Side-chain choices in an antibody Fv against a bacterial decarboxylase

The target was 2-oxo-4-hydroxy-4-carboxy-5-ureidoimidazoline decarboxylase from Pseudomonadota: MSVSDGRRMSLTELNALPGDELVRRLGSVFEHSPWVAEGAGAARPFADFDAAHAAMMSVVLARSVDDQIAFLRAHPRLASRSRREAALAVESQAEQKAAGLDGVEEEKGELLDLLNRQYEERFGFPFIIAARENTIDSIIEALRRRMTASRDEEIAEALRQIATITRWRLGDLLETER

The starting Fv was: VH: EVQLQQSGAELVKPGASVKLSCTASGFSITDYSIHWVKQRPEQGLEWIGRINAENSDTKYDPKFQGKATITADTSSNTAYLQLSSLTSEDTAVYYCARLYYTSYWGQGTTLTVSS VL: DIVLTQSQKFMSTSVGDRVSVTCKASQNILFFLAWYQQKPGQSPKALIYSAVQRQSGVPDRFTGSGSGTDFTLTISNVQSEDLAEYFCQQFFSFPLTFGGGTKLEIK

Computed backbone of the complex, before any changes:
Amino acid sequence: MSVSDGRRMSLTELNALPGDELVRRLGSVFEHSPWVAEGAGAARPFADFDAAHAAMMSVVLARSVDDQIAFLRAHPRLASRSRREAALAVESQAEQKAAGLDGVEEEKGELLDLLNRQYEERFGFPFIIAARENTIDSIIEALRRRMTASRDEEIAEALRQIATITRWRLGDLLETER
Amino acid sequence: EVQLQQSGAELVKPGASVKLSCTASGFSITDYSIHWVKQRPEQGLEWIGRINAENSDTKYDPKFQGKATITADTSSNTAYLQLSSLTSEDTAVYYCARLYYTSYWGQGTTLTVSS
Amino acid sequence: DIVLTQSQKFMSTSVGDRVSVTCKASQNILFFLAWYQQKPGQSPKALIYSAVQRQSGVPDRFTGSGSGTDFTLTISNVQSEDLAEYFCQQFFSFPLTFGGGTKLEIK
């Protein structure tokens, strides 16, 4: 238990953590949902990385559909405006104006904001996507495609995306194992 | 309380078309997709497709494209499966169902295609 | 298409035994798998959703386990009324697909 915050830990260390420390160390994996780490602790010792992630997902999946929707609602909206504003701050304004690039990026950001709002109005939770290899274009296309799903299909899809995101996040916290 | 009530058995000739119905109670078909599943003894369960009745969006297994048409009438809370150009291969029991999370199945409709 | 393989088509067991029915997916489907029971002449009945969650009204002797590609339905303390065929089904992506089934016989 001498492992400091932000260090990668072994699975053996994870299995030995006190309950409150387990919740604190895994808090970044599931957004605003400390009850997931708390519940997964009951399944320790975990046999491997996949078993640890599966235990956490099972805590979510054991809840009613209404509780799963509340869990999805706790996730932050994909913040297109923050990325637009950061891009403008990083690049010179003269270069952006000369290329017309800031106008194109602004239009896509506004479209993304509109689509996110429409998605939330339709489904009752924010749009969730595992964004590591997505561009703004591919996110817009995914939003349009997923808007046609039924609510039960989209709840399942959002949980699939969370499983992918949280697997990556858990992998970032644990030592790479063979 | 959630129930899916299917139409009765059908005996039809090859080449004809048939339209099977599935009426939901205890939920709205605009909130949950209705799926259709074919079952023959040696072929097991085969997913045909589903409809999102809110926007009439359909998805089909490719092997049923051109054979099956799924529609819905939201005012009667009813989904339909139409099968065209019937052959003996279409002889089966057809189920409607909700298949995500908790699932509910209709009682099945037996279709017999006989010359 | 995601192929679900139930490698044993037939299983024989005795009342009171524990039996496990397996289902292997051709790709990672996370937890998006259901288990159904179908008794002769009846429609399928839901047992397990999301790989591990028992549907309401299903006896505690039915348990689901696994994730990713390997899934198991375990029936503890088998009863004579458990004579049925058992199917897995994935709801990870379209087209939805079913396993080929496992017929459980009681000796």

The site spanned two mostly helical stretches of the target. VL faced a largely nonpolar patch (Ala54, Met57, Leu61, Ala163) beside Arg160, while VH covered Thr148 through Ser150 and the acidic pair Asp152 and Glu153. Binder residues carry a VH or VL label, unlabelled residues are the target's, and numbering is sequential along each chain.

All structures and binding changes here were computed, and none was checked by experiment. Each step was built on and compared with the reference, meaning the best design up to that point.

Step 1 combined VH p.Asn52Val and VH p.Asp57His, and predicted target engagement improved on the start. VH Asn52 had hydrogen-bonded to the backbone of Thr148 and Ala149, whereas valine simply rested against Ala149 and Ser150. VH His57 kept the contact with Thr148. Nonpolar packing, or one less negative charge near an acidic surface, may have helped. Both substitutions were carried forward.

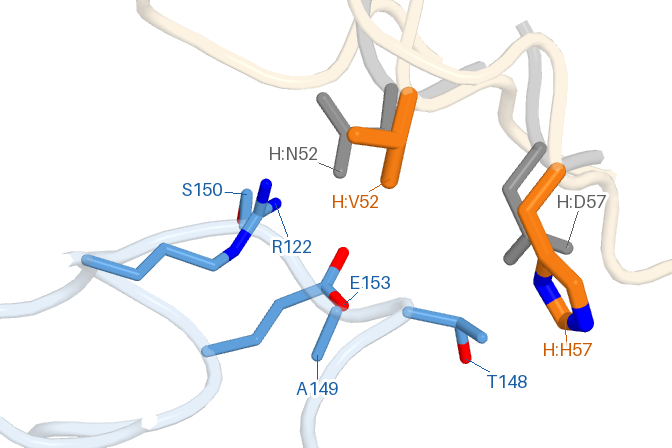
VH p.Asn52Val and VH p.Asp57His near Thr148, Ala149 and Ser150, with old side chains gray, new ones orange and target residues blue. In every panel, a dashed line is a polar contact in that particular model; the discussion ignores those that don't recur across predictions.

After VH p.Val52Tyr, VL p.Ser50Pro and VL p.Phe92Tyr in step 2, modelled binding moved downward. VH Tyr52 hydrogen-bonded to Arg122, but the salt bridge between VH Glu54 and that arginine disappeared, possibly a poor trade. VL Pro50 leaned on Leu61, and VL Tyr92 met Arg160 just as phenylalanine had. The reference stood.

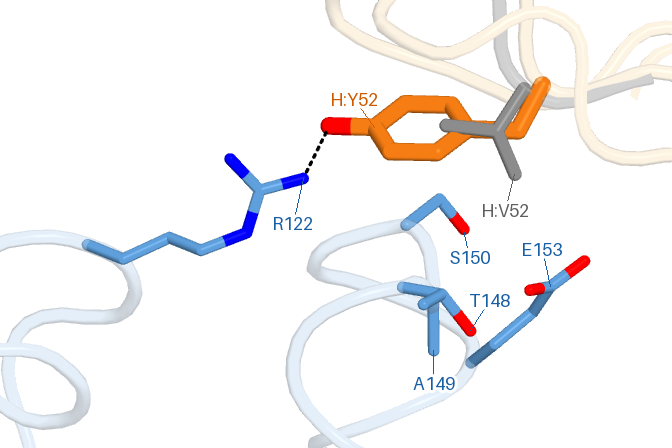
VH p.Val52Tyr with Arg122, Thr148, Ala149 and Ser150.

For step 3, VL p.Phe32Tyr with VL p.Ser50Glu, the computed call was a loss. VL Tyr32 added hydrogen bonds to the backbone of Ala156 and Arg160, while VL Phe94 left Glu153. VL Glu50, like the serine, only grazed Leu61 and Gln68, so an unpartnered charge may have cost more than the new bonds returned. Neither substitution was kept.

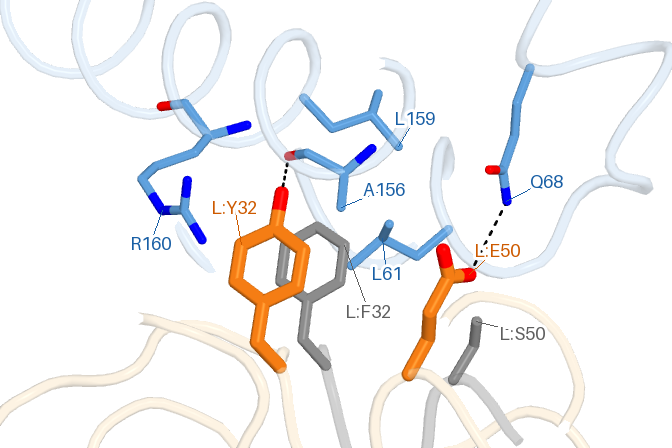
VL p.Phe32Tyr and VL p.Ser50Glu among Leu61, Gln68, Ala156 and Arg160.

With VH p.Tyr100Phe, VL p.Phe31Met and VL p.Phe91Trp in step 4, recognition was expected to improve greatly. VH Phe100 lay against Asp152, Glu153 and Ala156 as the tyrosine had. Flexible VL Met31 kept Ser58 and Leu61 and also reached Ala62, and neighbouring VL Phe32 gained Leu61. VL position 91 merely swapped a glancing contact with Arg160 for one with Ala156. A closer fit around Leu61 plausibly contributed, though these modest changes hardly explained so large a gain. All three entered the reference.

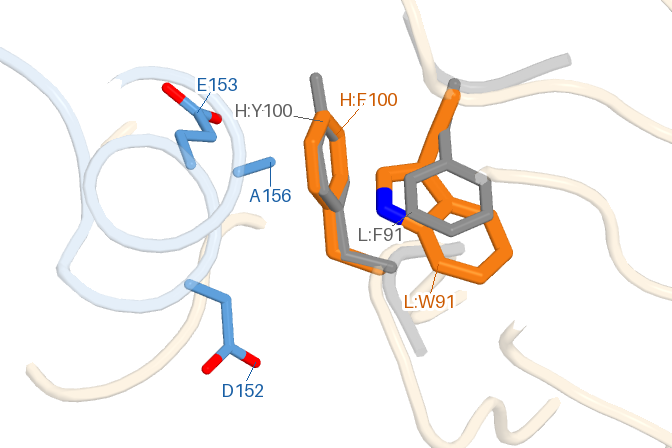
VH p.Tyr100Phe and VL p.Phe91Trp with Asp152, Glu153 and Ala156.

For the step 5 variant, carrying VH p.Arg50Gly, VH p.Asn55Ser and VH p.Phe100Tyr, predicted binding strength shrank. Glycine removed the salt bridge from VH Arg50 to Glu153, the likeliest cost. VH Ser55 preserved the bond to the Thr148 backbone and VH Tyr100 formed one to Glu153, apparently without compensating. The set was dropped.

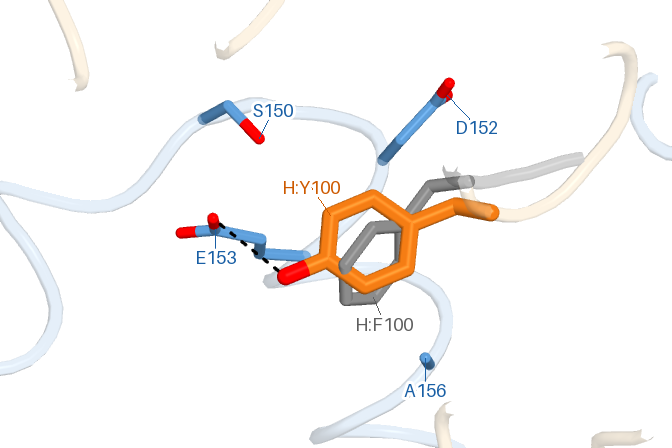
VH p.Phe100Tyr beside Asp152, Glu153 and Ala156.

Step 6 modified the binder through VH p.His57Asn, VL p.Leu30Trp and VL p.Phe92Gln, and its predicted affinity rose. VL Leu30 had touched Leu61, Arg160 and Ala163. The broader indole covered Ala54, Met57, Leu61 and Ala163, which probably suited that nonpolar patch. VL Gln92 gave up packing against Arg160 but kept its own backbone bonded to it, and VH Asn57 stayed on Thr148. Framework residue VL Tyr49 also engaged Ser64 and Val65. This became the reference.

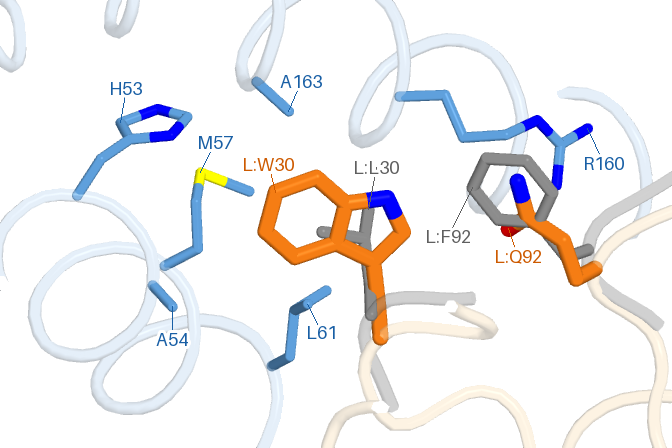
VL p.Leu30Trp and VL p.Phe92Gln with Ala54, Met57, Leu61, Arg160 and Ala163.

The effect of VH p.Asn55Val, VH p.Phe100Tyr and VL p.Gln53Glu in step 7 was reduced predicted engagement. Valine could not replace the side-chain hydrogen bond from VH Asn55 to the Thr148 backbone. VL Glu53, lacking glutamine's amide donor, likewise lost the bond to the Ala62 backbone. Contacts at VH position 100 were unchanged, but VL Tyr49 loosened its hold. Nothing was retained.

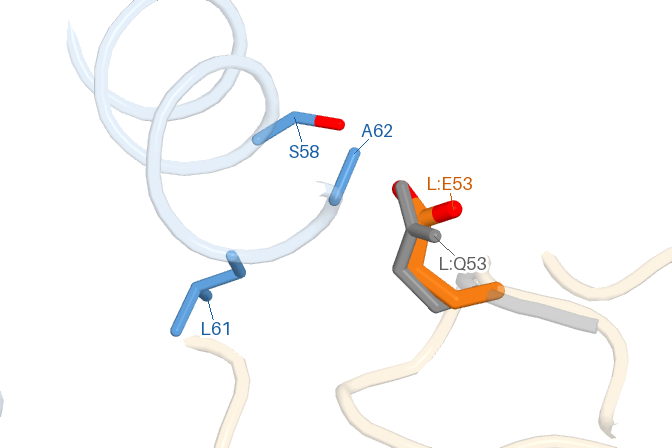
VL p.Gln53Glu near Ser58, Leu61 and Ala62, with the old binder laid onto the new pose.

Per the model, binding after VH p.Phe100His, VL p.Phe32Glu and VL p.Tyr49Met in step 8 moved sharply downward. VL Glu32 formed a salt bridge with Arg160 and VH His100 a hydrogen bond with Asp152. However, the VL Phe32 ring that had spanned Leu61, Ala156 and Arg160 was gone, and VL Met49 let go of Ser64 and Val65. The lost packing seemingly outweighed the new polar pairs, and the reference stayed.

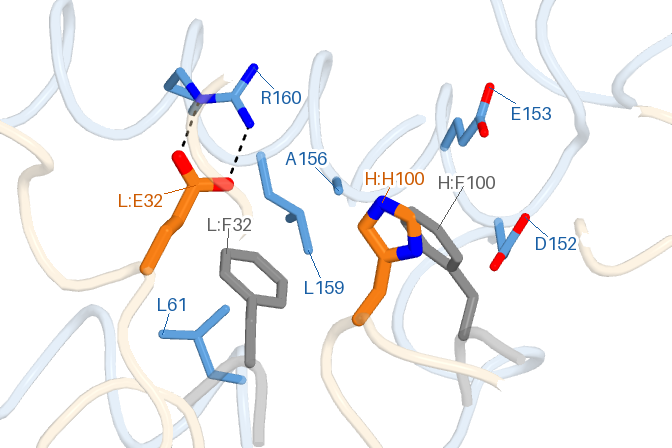
VH p.Phe100His and VL p.Phe32Glu with Leu61, Asp152, Ala156 and Arg160.

The computed call for step 9, VL p.Ser50Tyr plus VL p.Gln92Ile, was a large loss. VL Ile92 lay against Arg160 without the earlier backbone hydrogen bond. VL Tyr50 pressed on Leu61, which the serine had only brushed, and VH Tyr101 parted from Gln68, perhaps because the new ring crowded that corner. Both were discarded.

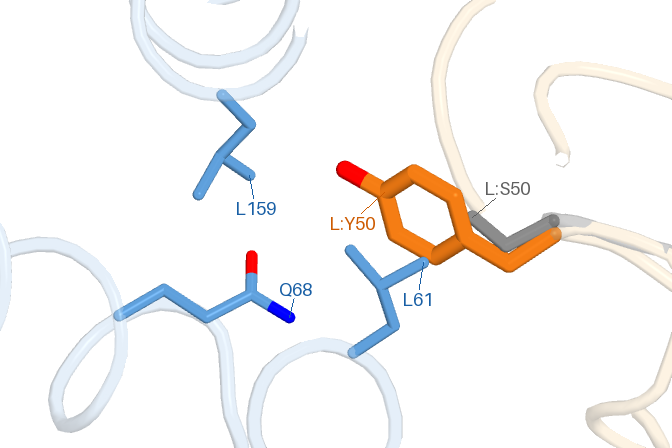
VL p.Ser50Tyr with Leu61, Gln68 and Leu159, the old binder superposed on the new pose.

With VH p.Asn55Ile, VH p.Phe100Lys and VL p.Trp30Tyr in step 10, recognition was expected to deteriorate severely. The replaced residues had held Thr148, the acidic pair and the nonpolar patch, respectively. The variant could not be placed reliably on the target, so there were no new contacts to interpret, and it was set aside.

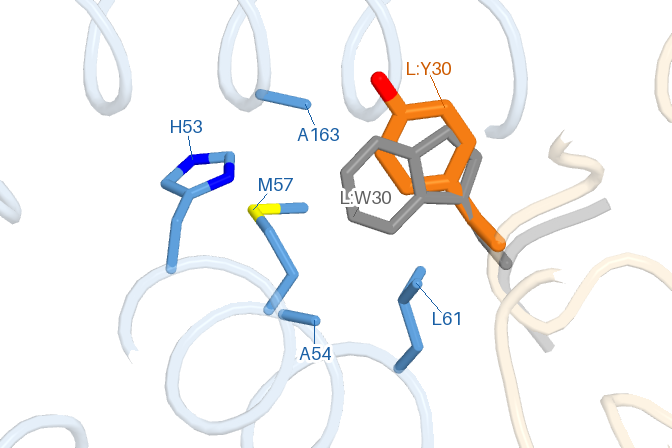
VL p.Trp30Tyr with Ala54, Met57, Leu61 and Ala163.

For step 11, the VH p.Tyr32His, VH p.Phe100Asp and VH p.Tyr101Val variant, modelled binding strength shrank drastically. VH Tyr101 had bridged Val65, Gln68, Asp152 and Ile155, and the short valine held none of them. VH Asp100 put a negative charge beside Asp152, which VH His32 now also touched. The pose shifted, with VL Trp30 leaving Ala54 and Met57. Lost reach and repulsion could both have contributed, and the reference was unchanged.

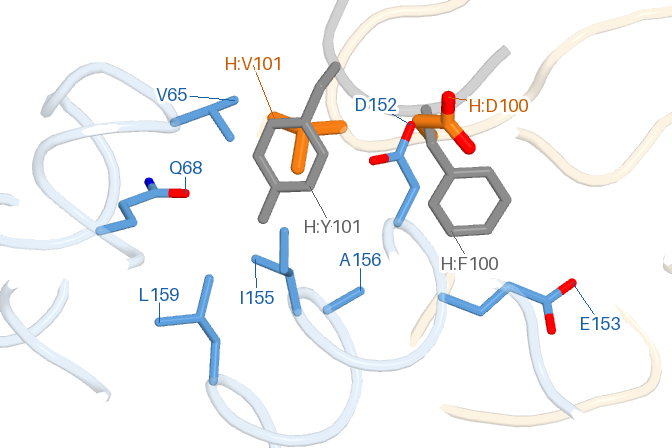
VH p.Tyr101Val and VH p.Phe100Asp among Val65, Gln68, Asp152 and Ile155.

Step 12 altered the binder through VH p.Asn57Asp, VH p.Phe100Gly and VL p.Tyr49Phe, and predicted affinity held about steady. VH Asp57 remained on Thr148, VH Gly100 scarcely reached Asp152, and VL Phe49 lost Ser64 and Val65. New contacts, including VL Trp91 against Ala156 and a further hydrogen bond from VL Gln92 to Arg160, may have offset those losses. The substitutions were not adopted.

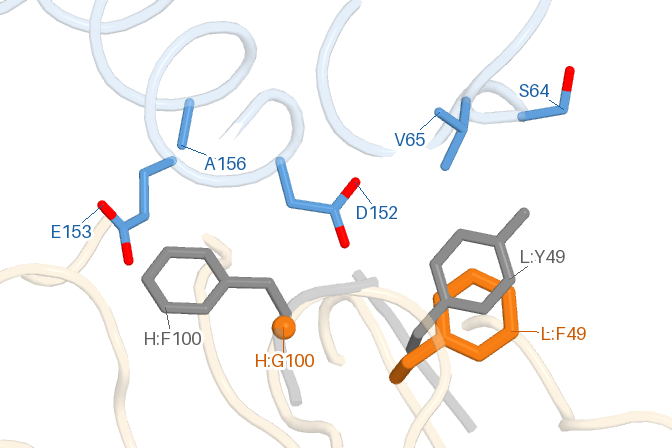
VH p.Phe100Gly and VL p.Tyr49Phe with Ser64, Val65, Asp152 and Glu153.

In step 13, VL p.Tyr49His and VL p.Ser50Thr left computed engagement comparable to the reference. VL His49 only skimmed Val65, without the tyrosine's hydrogen bond. VL Thr50 settled against Leu61 as VL Trp30 left it, and VL Gln53 gained bonds to the backbone of Leu61 and Arg63. The exchanges appeared to cancel, and neither substitution was carried forward.

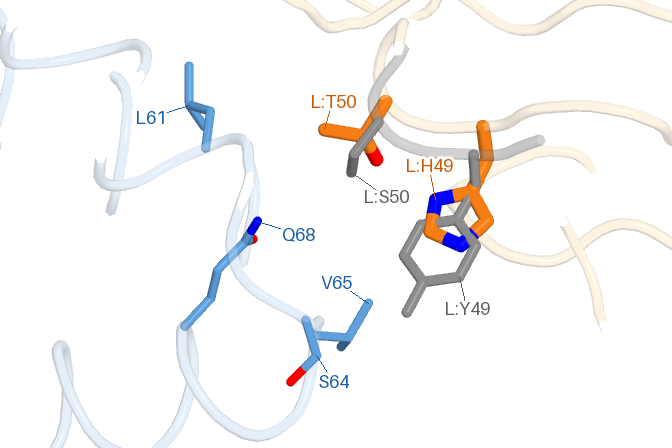
VL p.Tyr49His and VL p.Ser50Thr near Leu61, Ser64, Val65 and Gln68.

After VH p.Ser33Lys, VH p.Glu54Asp and VH p.Phe100Tyr in step 14, modelled binding moved far downward. VH Ser33 had sat lightly against Ser150 and Glu153, VH Glu54 against Arg122, and VH Phe100 against the acidic pair. Lysine may have been too long despite its complementary charge, but without a trustworthy pose that remained a guess. The reference stood.

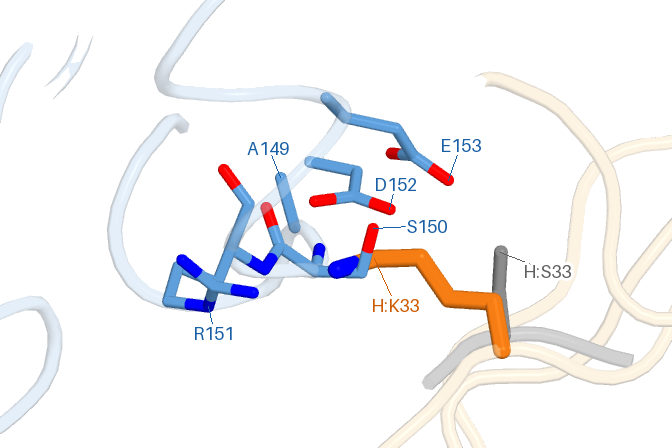
VH p.Ser33Lys near Ser150, Asp152 and Glu153, with the variant laid onto the earlier design's pose.

The predicted call for step 15, VH p.Tyr32Asp with VL p.Gln92Tyr, was essentially no change. VH Asp32 brought a like charge near Asp152, which the tyrosine had hardly touched. VL Tyr92 kept the backbone bond to Arg160 and added packing against it, possibly balancing the repulsion. Neither was kept.

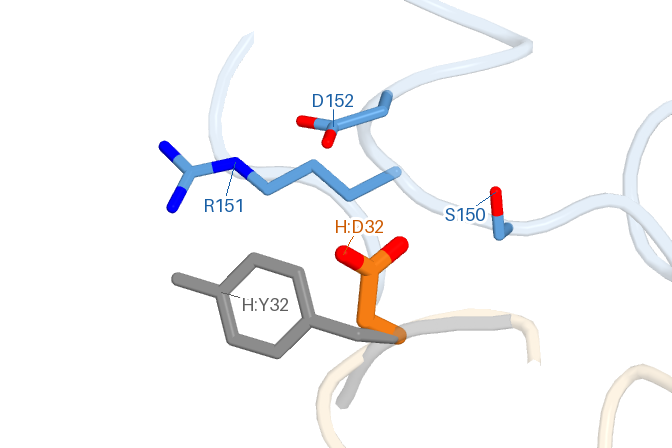
VH p.Tyr32Asp beside Ser150, Arg151 and Asp152.

With VH p.Asn57Tyr and VL p.Tyr49Gly in step 16, recognition was expected to deteriorate. VH Tyr57 still met Thr148, but VL Gly49 abandoned Ser64 and Val65, and VH Tyr101 lost its hydrogen bond to Gln68. Since phenylalanine and histidine had been tolerated at VL position 49 with little target contact, a ring there may have supported neighbouring residues. This pair was also dropped.

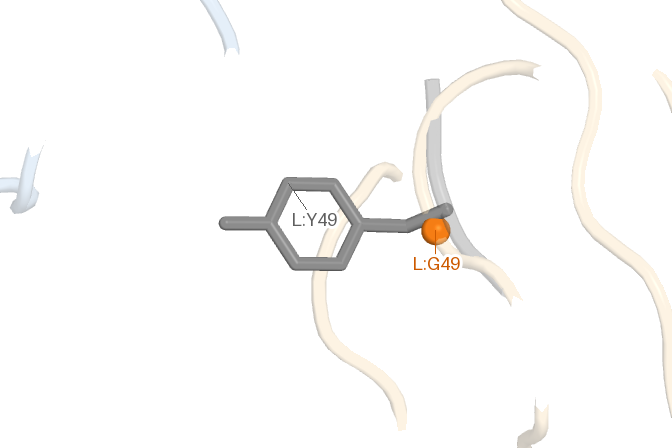
VL p.Tyr49Gly, with the old binder laid onto the new pose and no target residue close enough to draw.

The best design overall came from step 6, with a confidently modelled interface and far better predicted binding than the start. It carried p.Asn52Val, p.Asp57Asn and p.Tyr100Phe in VH, and p.Leu30Trp, p.Phe31Met, p.Phe91Trp and p.Phe92Gln in VL.

Its sequence was: VH: EVQLQQSGAELVKPGASVKLSCTASGFSITDYSIHWVKQRPEQGLEWIGRIVAENSNTKYDPKFQGKATITADTSSNTAYLQLSSLTSEDTAVYYCARLFYTSYWGQGTTLTVSS VL: DIVLTQSQKFMSTSVGDRVSVTCKASQNIWMFLAWYQQKPGQSPKALIYSAVQRQSGVPDRFTGSGSGTDFTLTISNVQSEDLAEYFCQQWQSFPLTFGGGTKLEIK

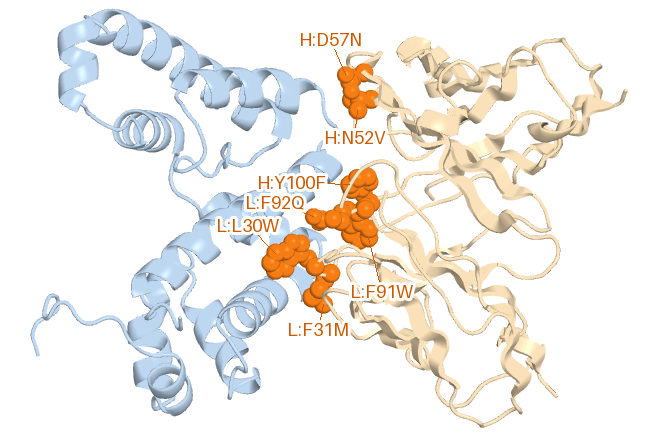
The whole final complex, with the target pale blue, the binder pale orange and side chains that differ from the start as orange spheres.

Because substitutions always came in groups, preferences at single positions remained inferences. In VL, the predictions favored broad hydrophobic coverage around Leu61, supplied by VL Trp30, VL Met31 and VL Phe32. They also favored a ring at VL 49, a small serine or threonine at VL 50, and an amide at VL 53 to bond with the target backbone. VL 92 accepted glutamine or tyrosine, both of which kept its backbone bonded to Arg160.

In VH, the predictions favored VH Arg50 paired with Glu153, compact VH Val52 against Ala149 and Ser150, and VH Asn55 bonded to Thr148. VH Tyr101 linked the two target stretches, and every variant that lost its bond to Gln68 fared worse. Phenylalanine was the best-supported choice at VH 100, although glycine was tolerated in one combination. The changes to avoid, as modelled, were shortening VH Arg50 or VH Tyr101, adding bulk at VH 33 or VL 50, and putting charge at VL 32 or VH 100. An extra hydrogen bond or salt bridge was no assurance of a predicted gain.